The target is Activator of Hsp90 ATPase homologue 1/2-like C-terminal domain-containing protein, from Pseudomonadota.

Target sequence: MKIITETKIPAPLDVVWHAFNDPNDILQWDSCGEWHTITASNDLKVGGLLELRIESKVGKSGFDFAAIYTQVETNRLIEWRQMDDDRLIRVDFSENGTGTIVRQTFNADPTIPSNEERADWQGVLDNFGRYVTAKHNI

Starting nanobody, numbered sequentially along the chain: EVQLVESGGGLVQPGRSLTLSCAASGFDVSLFAMGWYRQAPGKQRELVAAIYKESINYADSVKGRFTISRDNAKNSIYLQMNSLRPEDTALYYCAASVPGFAVRYWGQGTQVTVSS

Co-folded model of the target and the binder:
Amino acid sequence: MKIITETKIPAPLDVVWHAFNDPNDILQWDSCGEWHTITASNDLKVGGLLELRIESKVGKSGFDFAAIYTQVETNRLIEWRQMDDDRLIRVDFSENGTGTIVRQTFNADPTIPSNEERADWQGVLDNFGRYVTAKHNI
Amino acid sequence: EVQLVESGGGLVQPGRSLTLSCAASGFDVSLFAMGWYRQAPGKQRELVAAIYKESINYADSVKGRFTISRDNAKNSIYLQMNSLRPEDTALYYCAASVPGFAVRYWGQGTQVTVSS
Repeated sequence: MKIITETKIPAPLDVVWHAFNDPNDILQWDSCGEWHTITASNDLKVGGLLELRIESKVGKSGFDFAAIYTQVETNRLIEWRQMDDDRLIRVDFSENGTGTIVRQTFNADPTIPSNEERADWQGVLDNFGRYVTAKHNI
Repeated sequence: EVQLVESGGGLVQPGRSLTLSCAASGFDVSLFAMGWYRQAPGKQRELVAAIYKESINYADSVKGRFTISRDNAKNSIYLQMNSLRPEDTALYYCAASVPGFAVRYWGQGTQVTVSS
């Protein structure tokens, strides 16, 4: 079963692309419920690594995340393979007249009720959209 | 240090019941998607049941017979296994994952054998 999440951001595509991929921006927006990213590094090229340290906001739990990029097409598309489960995550960037659409597509994790997984991924993507909107319109 | 310790496995007759326990340390079970997996000899590991927030998911083969539960105060999950069958024979694992990521932690497993 595929999960698709999407948000529309009132900002130029290159601004959205940069904010999605820059480690300093990632630290500001990559938050979901009880989790947030406290360190990030991102070698944005095919074969490059995306590496995050993710911790609970209340401080007792944390883990490392790593992925390797399988596709990178500036201002259009990224795809990465998650090192722990081999899942492919595809992110498409496109302009729609008044803004940029960011769409994430991946196969559902069978260990998680899929409505909960969709909601978590969508929540992070919505946080991203709010971050870019606030940063761009100052 | 993270640990998941399963217990409660054993040899039981068909039609009987068994309760598996998994005690977690080093993280809060309430923050994770918690699950039970099993692996029979010569087969791939398969999901049996998962609990995340207020949602629960079961494999079709165990629906109506198995019940997963979570006790946040004891930082533990359980699997109540009723009406056991020989095909339920497997090594049962407790697992924890963060939604949107892979399974992060595995227990050592506890053996369940259903045999006359």

Every structure and binding effect described here is computed rather than measured.

## Mutant 1: Y52W+K53G

Is the Y52W+K53G mutant going to bind worse than the starting nanobody? Prediction: yes, far worse.

In the binder's CDR2 loop, Y52 hydrogen-bonds to target D120 and K53 forms a salt bridge with it, while both rest against target E116. The mutant cannot be placed reliably, but losing a hydroxyl and a positive charge probably suits this acidic helix poorly. The starting sequence remains the working design.

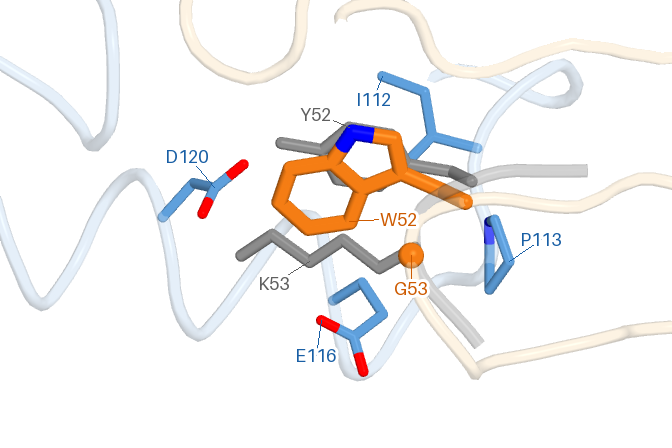
Y52W+K53G, with old side chains in gray, new ones in orange and target I112, P113, E116 and D120 in blue. In every panel, a dashed line is a polar contact in that particular model; the text follows the consensus of the predictions, so the two can differ.

## Mutant 2: P99G+R104W

Is the nanobody a worse binder after P99G+R104W? Prediction: no, it binds about the same.

In CDR3, glycine loosens proline's contact with target I112. Tryptophan trades arginine's contact with target F63 and salt bridge to D84 for packing against D85, D109 and T111. Gains may offset losses, and neither substitution is kept.

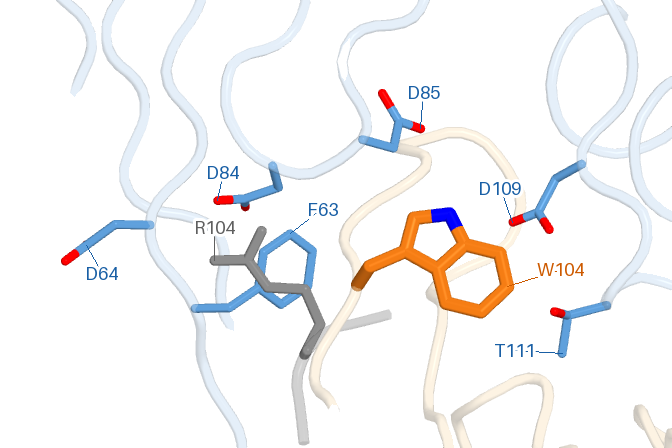
R104W beside target F63, D84, D85, D109 and T111.

## Mutant 3: A102G

Is the A102G mutant a stronger binder than the working design? Prediction: yes, stronger.

This CDR3 alanine lies against target D84 and D85, whereas glycine only grazes the surface. Binder G100 loses its backbone hydrogen bonds, but framework Y37 gains one to target T111, and binder A33 and L47 pick up T111 and P110 respectively. A more flexible CDR3 may let the nanobody settle onto that target loop. A102G joins the working design.

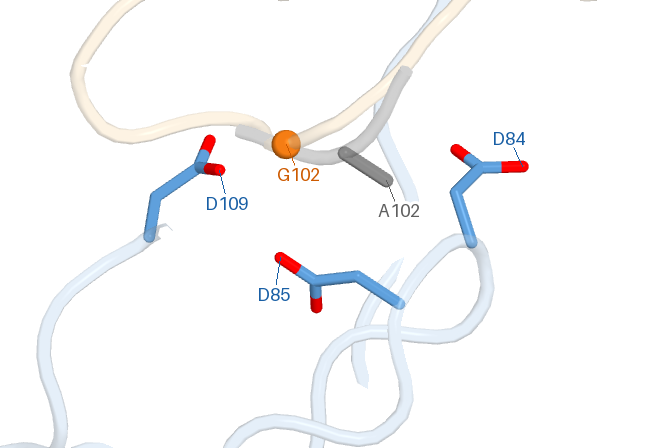
A102G near target D84, D85 and D109.

## Mutant 4: V98F+R104M

Will V98F+R104M bind the target worse? Prediction: yes, worse.

At CDR3 position 98, phenylalanine meets the same target aromatics as valine, W35 and F63. Methionine keeps arginine's contact with F63 but loses the salt bridge to target D84 and the hydrogen bond to the D64 backbone. Added bulk or lost polar bonds could be responsible, and both substitutions are dropped.

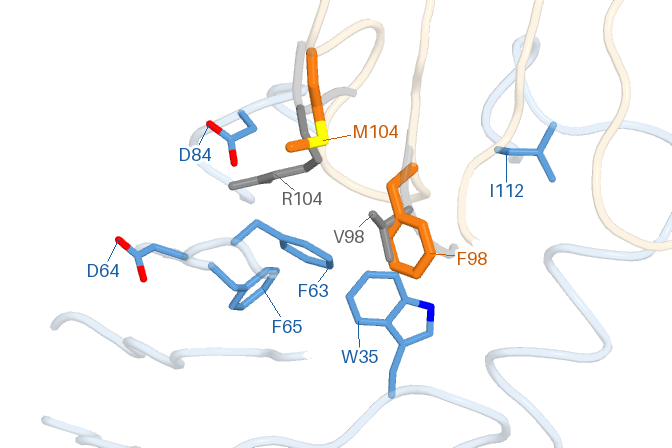
V98F+R104M with target W35, F63, D64 and D84.

## Mutant 5: Y52H+S55R

Does Y52H+S55R leave a worse binder than the working design? Prediction: yes, it binds far worse.

In CDR2, histidine still touches target I112 but gives up tyrosine's packing on E116 and hydrogen bond to D120. Arginine replaces serine's hydrogen bond to E116 with a salt bridge. That pairing apparently cannot offset the losses, which include the bond from binder Y37 to target T111.

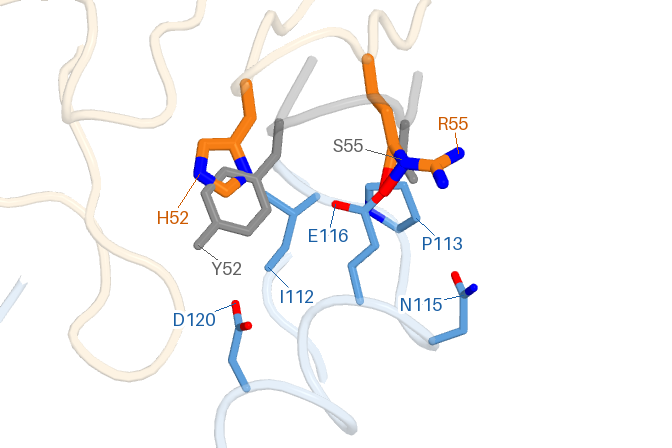
Y52H+S55R alongside target I112, P113, E116 and D120.

## Mutant 6: R104H

Does R104H bind more strongly than the working design? Prediction: no, the two are about equivalent.

Histidine leaves arginine's target partners, F63, D64 and D84, to lie against D85 and hydrogen-bond to D109. The D84 salt bridge therefore seems replaceable when other contacts compensate. The working design keeps R104.

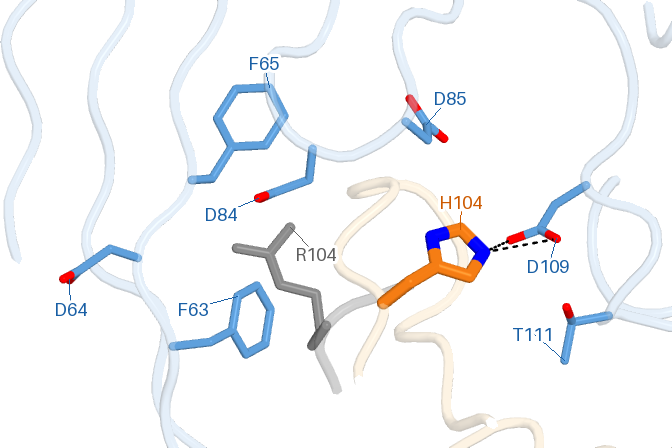
R104H among target F63, D64, D84, D85 and D109.

## Mutant 7: A33F+R104K

Is A33F+R104K going to weaken binding? Prediction: yes, it binds worse.

Lysine preserves most of arginine's contacts, including the salt bridge to target D84. In CDR1, phenylalanine touches target I112 and P113, where alanine touches T111 and I112. Binder Y37, L47 and A50 lose contacts with target P110 and T111, so the large ring is the likelier cause, though it is not tested alone.

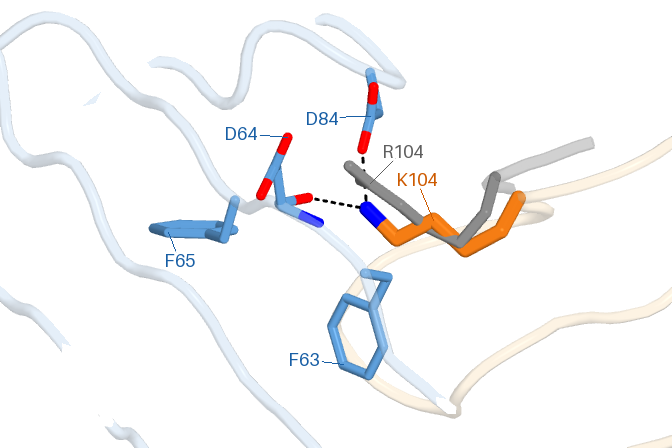
R104K next to target F63, D64, F65 and D84.

## Mutant 8: I56V+Y105W

Is binding worse after I56V+Y105W? Prediction: no, it is about the same.

CDR2's I56 only brushes target P113, and valine makes no lasting contact. In CDR3, tryptophan exchanges tyrosine's hydrogen bond to the target G62 backbone for packing on F63. These look like modest changes at the interface's edge, and neither is carried forward.

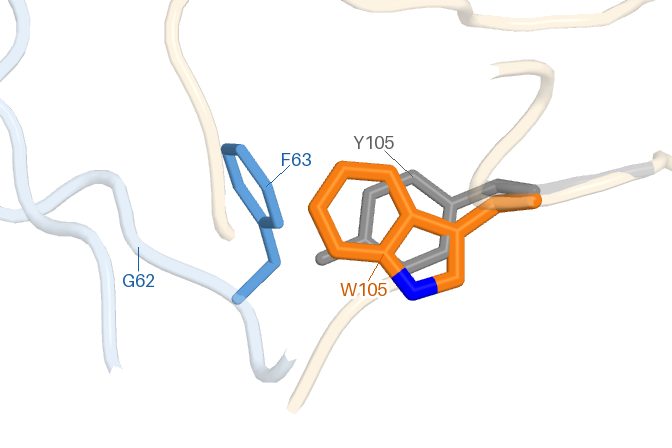
Y105W beside target G62 and F63.

## Mutant 9: S97M+G100F

Is S97M+G100F a stronger binder than the working design? Prediction: no, roughly equivalent.

Within CDR3, phenylalanine reaches target C32, W121 and V124, where glycine makes only glancing contacts. Methionine touches target D109 and I112 but loses serine's hydrogen bond to D109, and binder P99 loses its packing. The new hydrophobic contacts may simply balance these losses, and the pair is set aside.

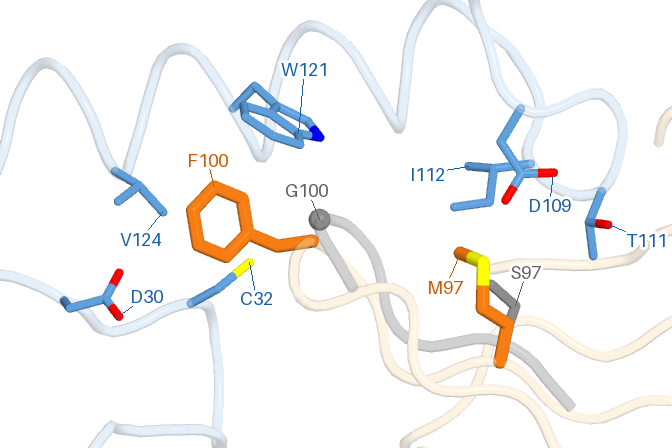
S97M+G100F with target C32, D109, I112, W121 and V124.

## Mutant 10: G35I

Will the G35I mutant bind worse? Prediction: yes, worse.

Glycine at the end of CDR1 scarcely meets target T111, while isoleucine presses against it. Binder A33 loses its contact with that threonine, and Y37 loses its hydrogen bond. The branched side chain probably takes up room that the target loop needs.

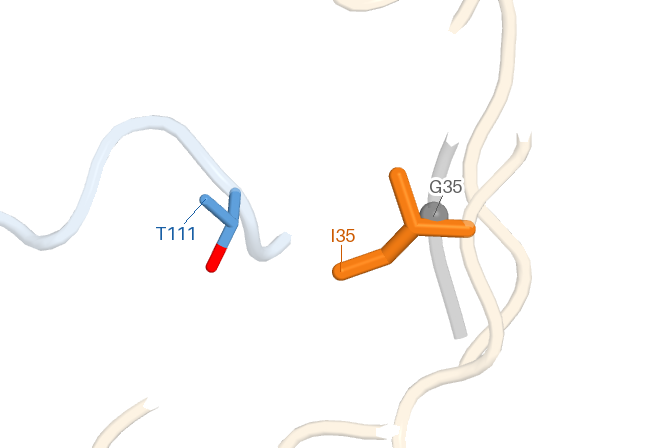
G35I next to target T111.

## Mutant 11: G102K

Is the nanobody a worse binder after G102K? Prediction: yes, it binds far worse.

Glycine sits lightly against target Q82, D85, R87 and D109. Nearby acids might seem to invite a lysine, but the mutant has no dependable modelled pose, so contacts cannot explain the result. G102 stays.

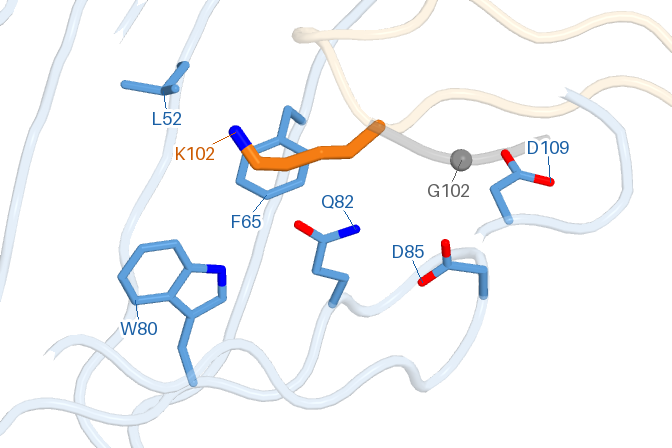
G102K laid onto the earlier design's pose, with target F65, W80, Q82, D85 and D109.

## Mutant 12: A33T+V98L

Does A33T+V98L make a stronger binder? Prediction: no, a far weaker one.

Leucine retains valine's target partners, W35 and F63. Threonine keeps alanine's contact with target I112 but not T111, and binder S97 loses its hold on target D109 and T111. Slightly larger side chains may disturb a close fit, though their separate effects are unknown.

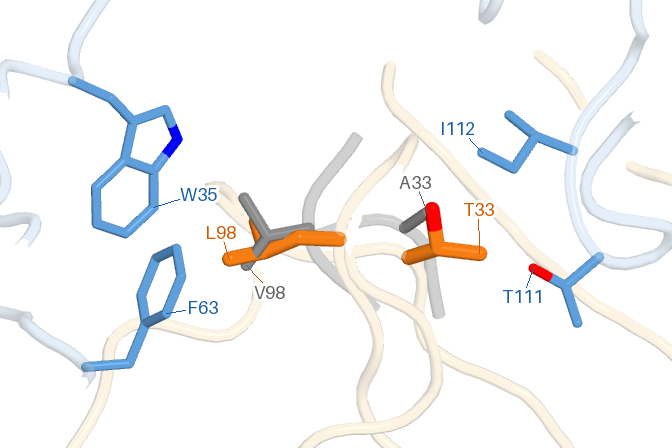
A33T+V98L against target W35, F63, T111 and I112.

## Mutant 13: A50L+S55R

Is A50L+S55R going to bind the target worse? Prediction: yes, far worse.

Leucine moves CDR2 position 50 from target T111 to I112, and arginine again pairs with target E116. Binder A33 and Y37 lose contacts with the T111 loop, just as in mutant 5. Both mutants contain S55R, so the arginine is as much a suspect as leucine's bulk.

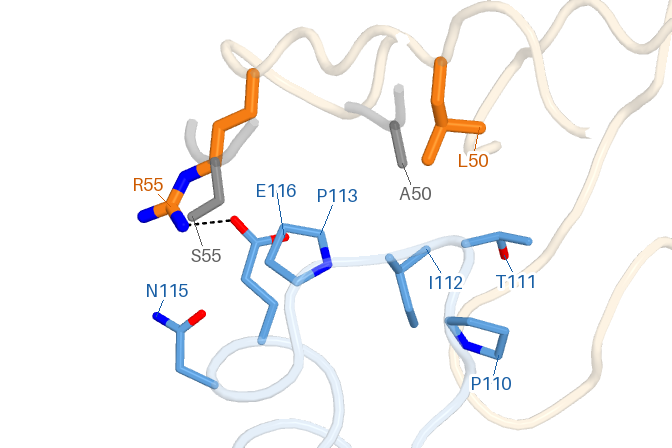
A50L+S55R near target T111, I112, P113 and E116.

## Mutant 14: S55E

Does the nanobody bind worse after S55E? Prediction: yes, it binds worse.

Glutamate still touches target P113 and E116, but serine's hydrogen bond to E116 gives way to two negative charges close together. Repulsion is a likely cause, and binder Y37 also loses its bond to target T111. The working design still carries only A102G.

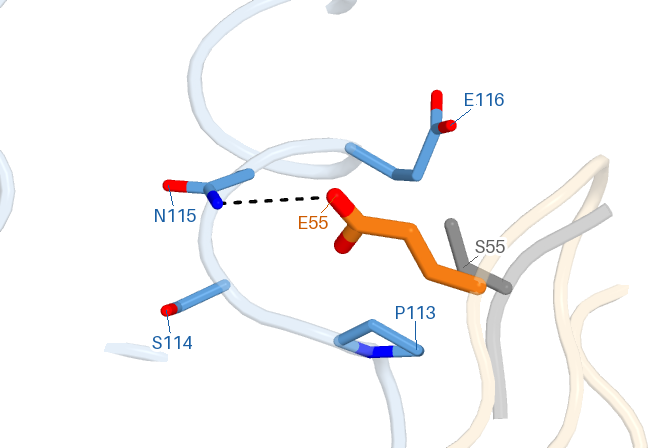
S55E beside target P113 and E116.

## Mutant 15: P99S+G102W

Is P99S+G102W a stronger binder than the working design? Prediction: yes, stronger.

The pose shifts. Unlike glycine, tryptophan nestles against the target's hydrophobic F65, W80, I89 and W121, and its backbone hydrogen-bonds to Q82. Serine keeps proline's contacts with target I112 and D120 and adds a hydrogen bond to D120, while binder Y52 and K53 release their bonds to that aspartate. Either substitution could drive the gain, and both enter the working design.

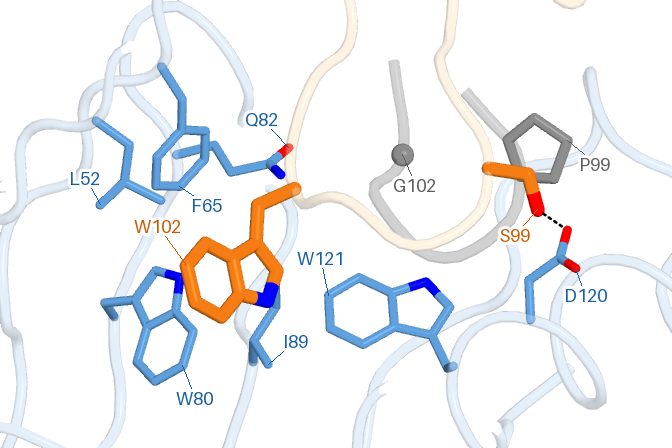
P99S+G102W, with the old binder laid onto the new pose, among target F65, W80, Q82, I89, D120 and W121.

## Mutant 16: L31M

Will L31M bind the target worse? Prediction: no, about equally.

At this CDR1 position, leucine and methionine both lie against target E34 and W35. Two hydrophobic side chains of similar size appear to do the same job, and L31 stays.

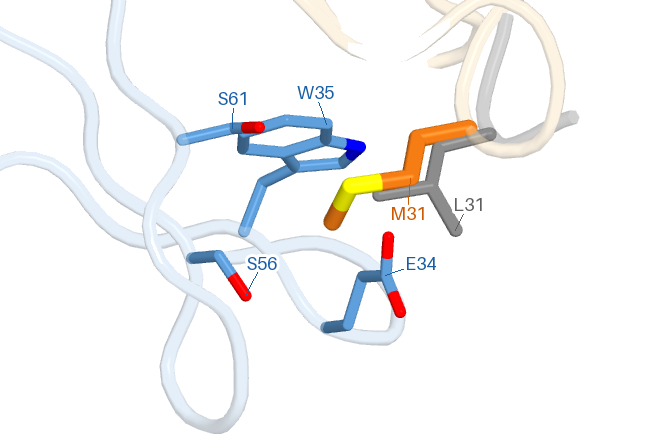
L31M with target E34, W35, S56 and S61.

## Mutant 17: L31M+W102A

Does L31M+W102A leave a worse binder than the working design? Prediction: no, it binds better.

Alanine gives up target F65 and Q82 but still reaches W80, I89 and W121. Methionine keeps target W35 and swaps E34 for S61. Binder Y37 gains a hydrogen bond to target D109, and binder R104 a salt bridge to target D86. Since L31M alone changes little, removing tryptophan's bulk probably allows a closer fit. Both substitutions are kept.

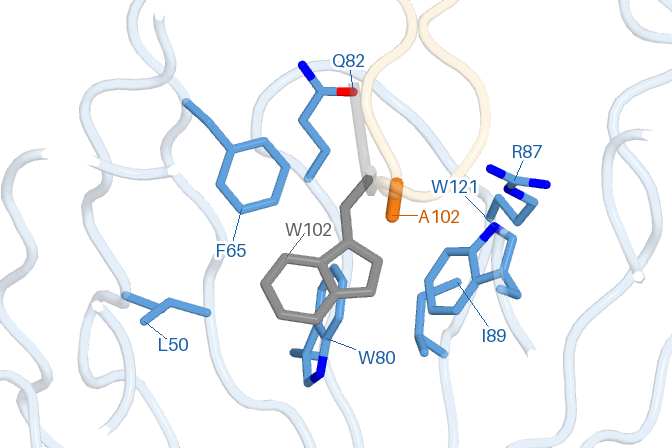
W102A among target F65, W80, Q82, I89 and W121.

## What the predictions favor

Mutant 17 is the best design overall: EVQLVESGGGLVQPGRSLTLSCAASGFDVSMFAMGWYRQAPGKQRELVAAIYKESINYADSVKGRFTISRDNAKNSIYLQMNSLRPEDTALYYCAASVSGFAVRYWGQGTQVTVSS

It is predicted to bind far better than the start, with a confidently modelled interface, yet differs only by L31M+P99S because position 102 is alanine again. That points toward S99, although P99S is never tested alone.

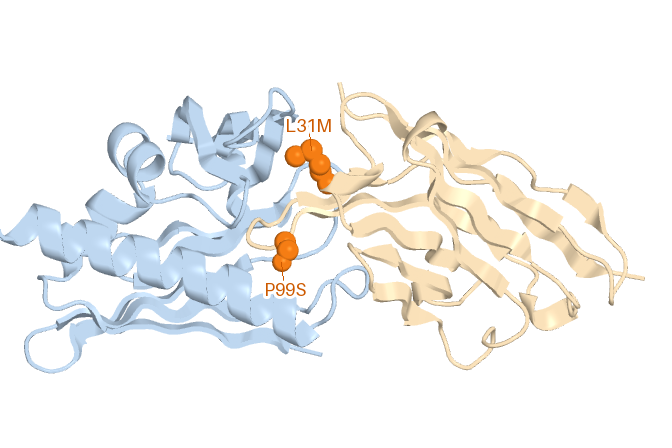
The final complex, with the target in pale blue, the binder in pale orange and the side chains changed by L31M+P99S as orange spheres.

The predictions favor hydrophobic side chains at binder positions 31, 32, 98, 101 and 103, covering the target surface around W35, F63 and F65. Small residues at binder 33, 35 and 50 appear to leave room for the target's T111 loop, where binder Y37 and S97 supply hydrogen bonds.

The target's acids call for hydrogen-bond donors and well-placed positive charges: binder S99 for D120, K53 for E116, and R104 for D85, D86 and D109. Binder position 102 seems to depend on its neighbors and the pose, with alanine against target W80, I89 and W121 in the best design.

The predictions argue against added bulk around target T111, lysine at binder 102, and glutamate facing target E116. They also favor keeping the binder's Y52, K53 and S55, since every mutant that alters them is predicted to bind worse, even when it adds a salt bridge.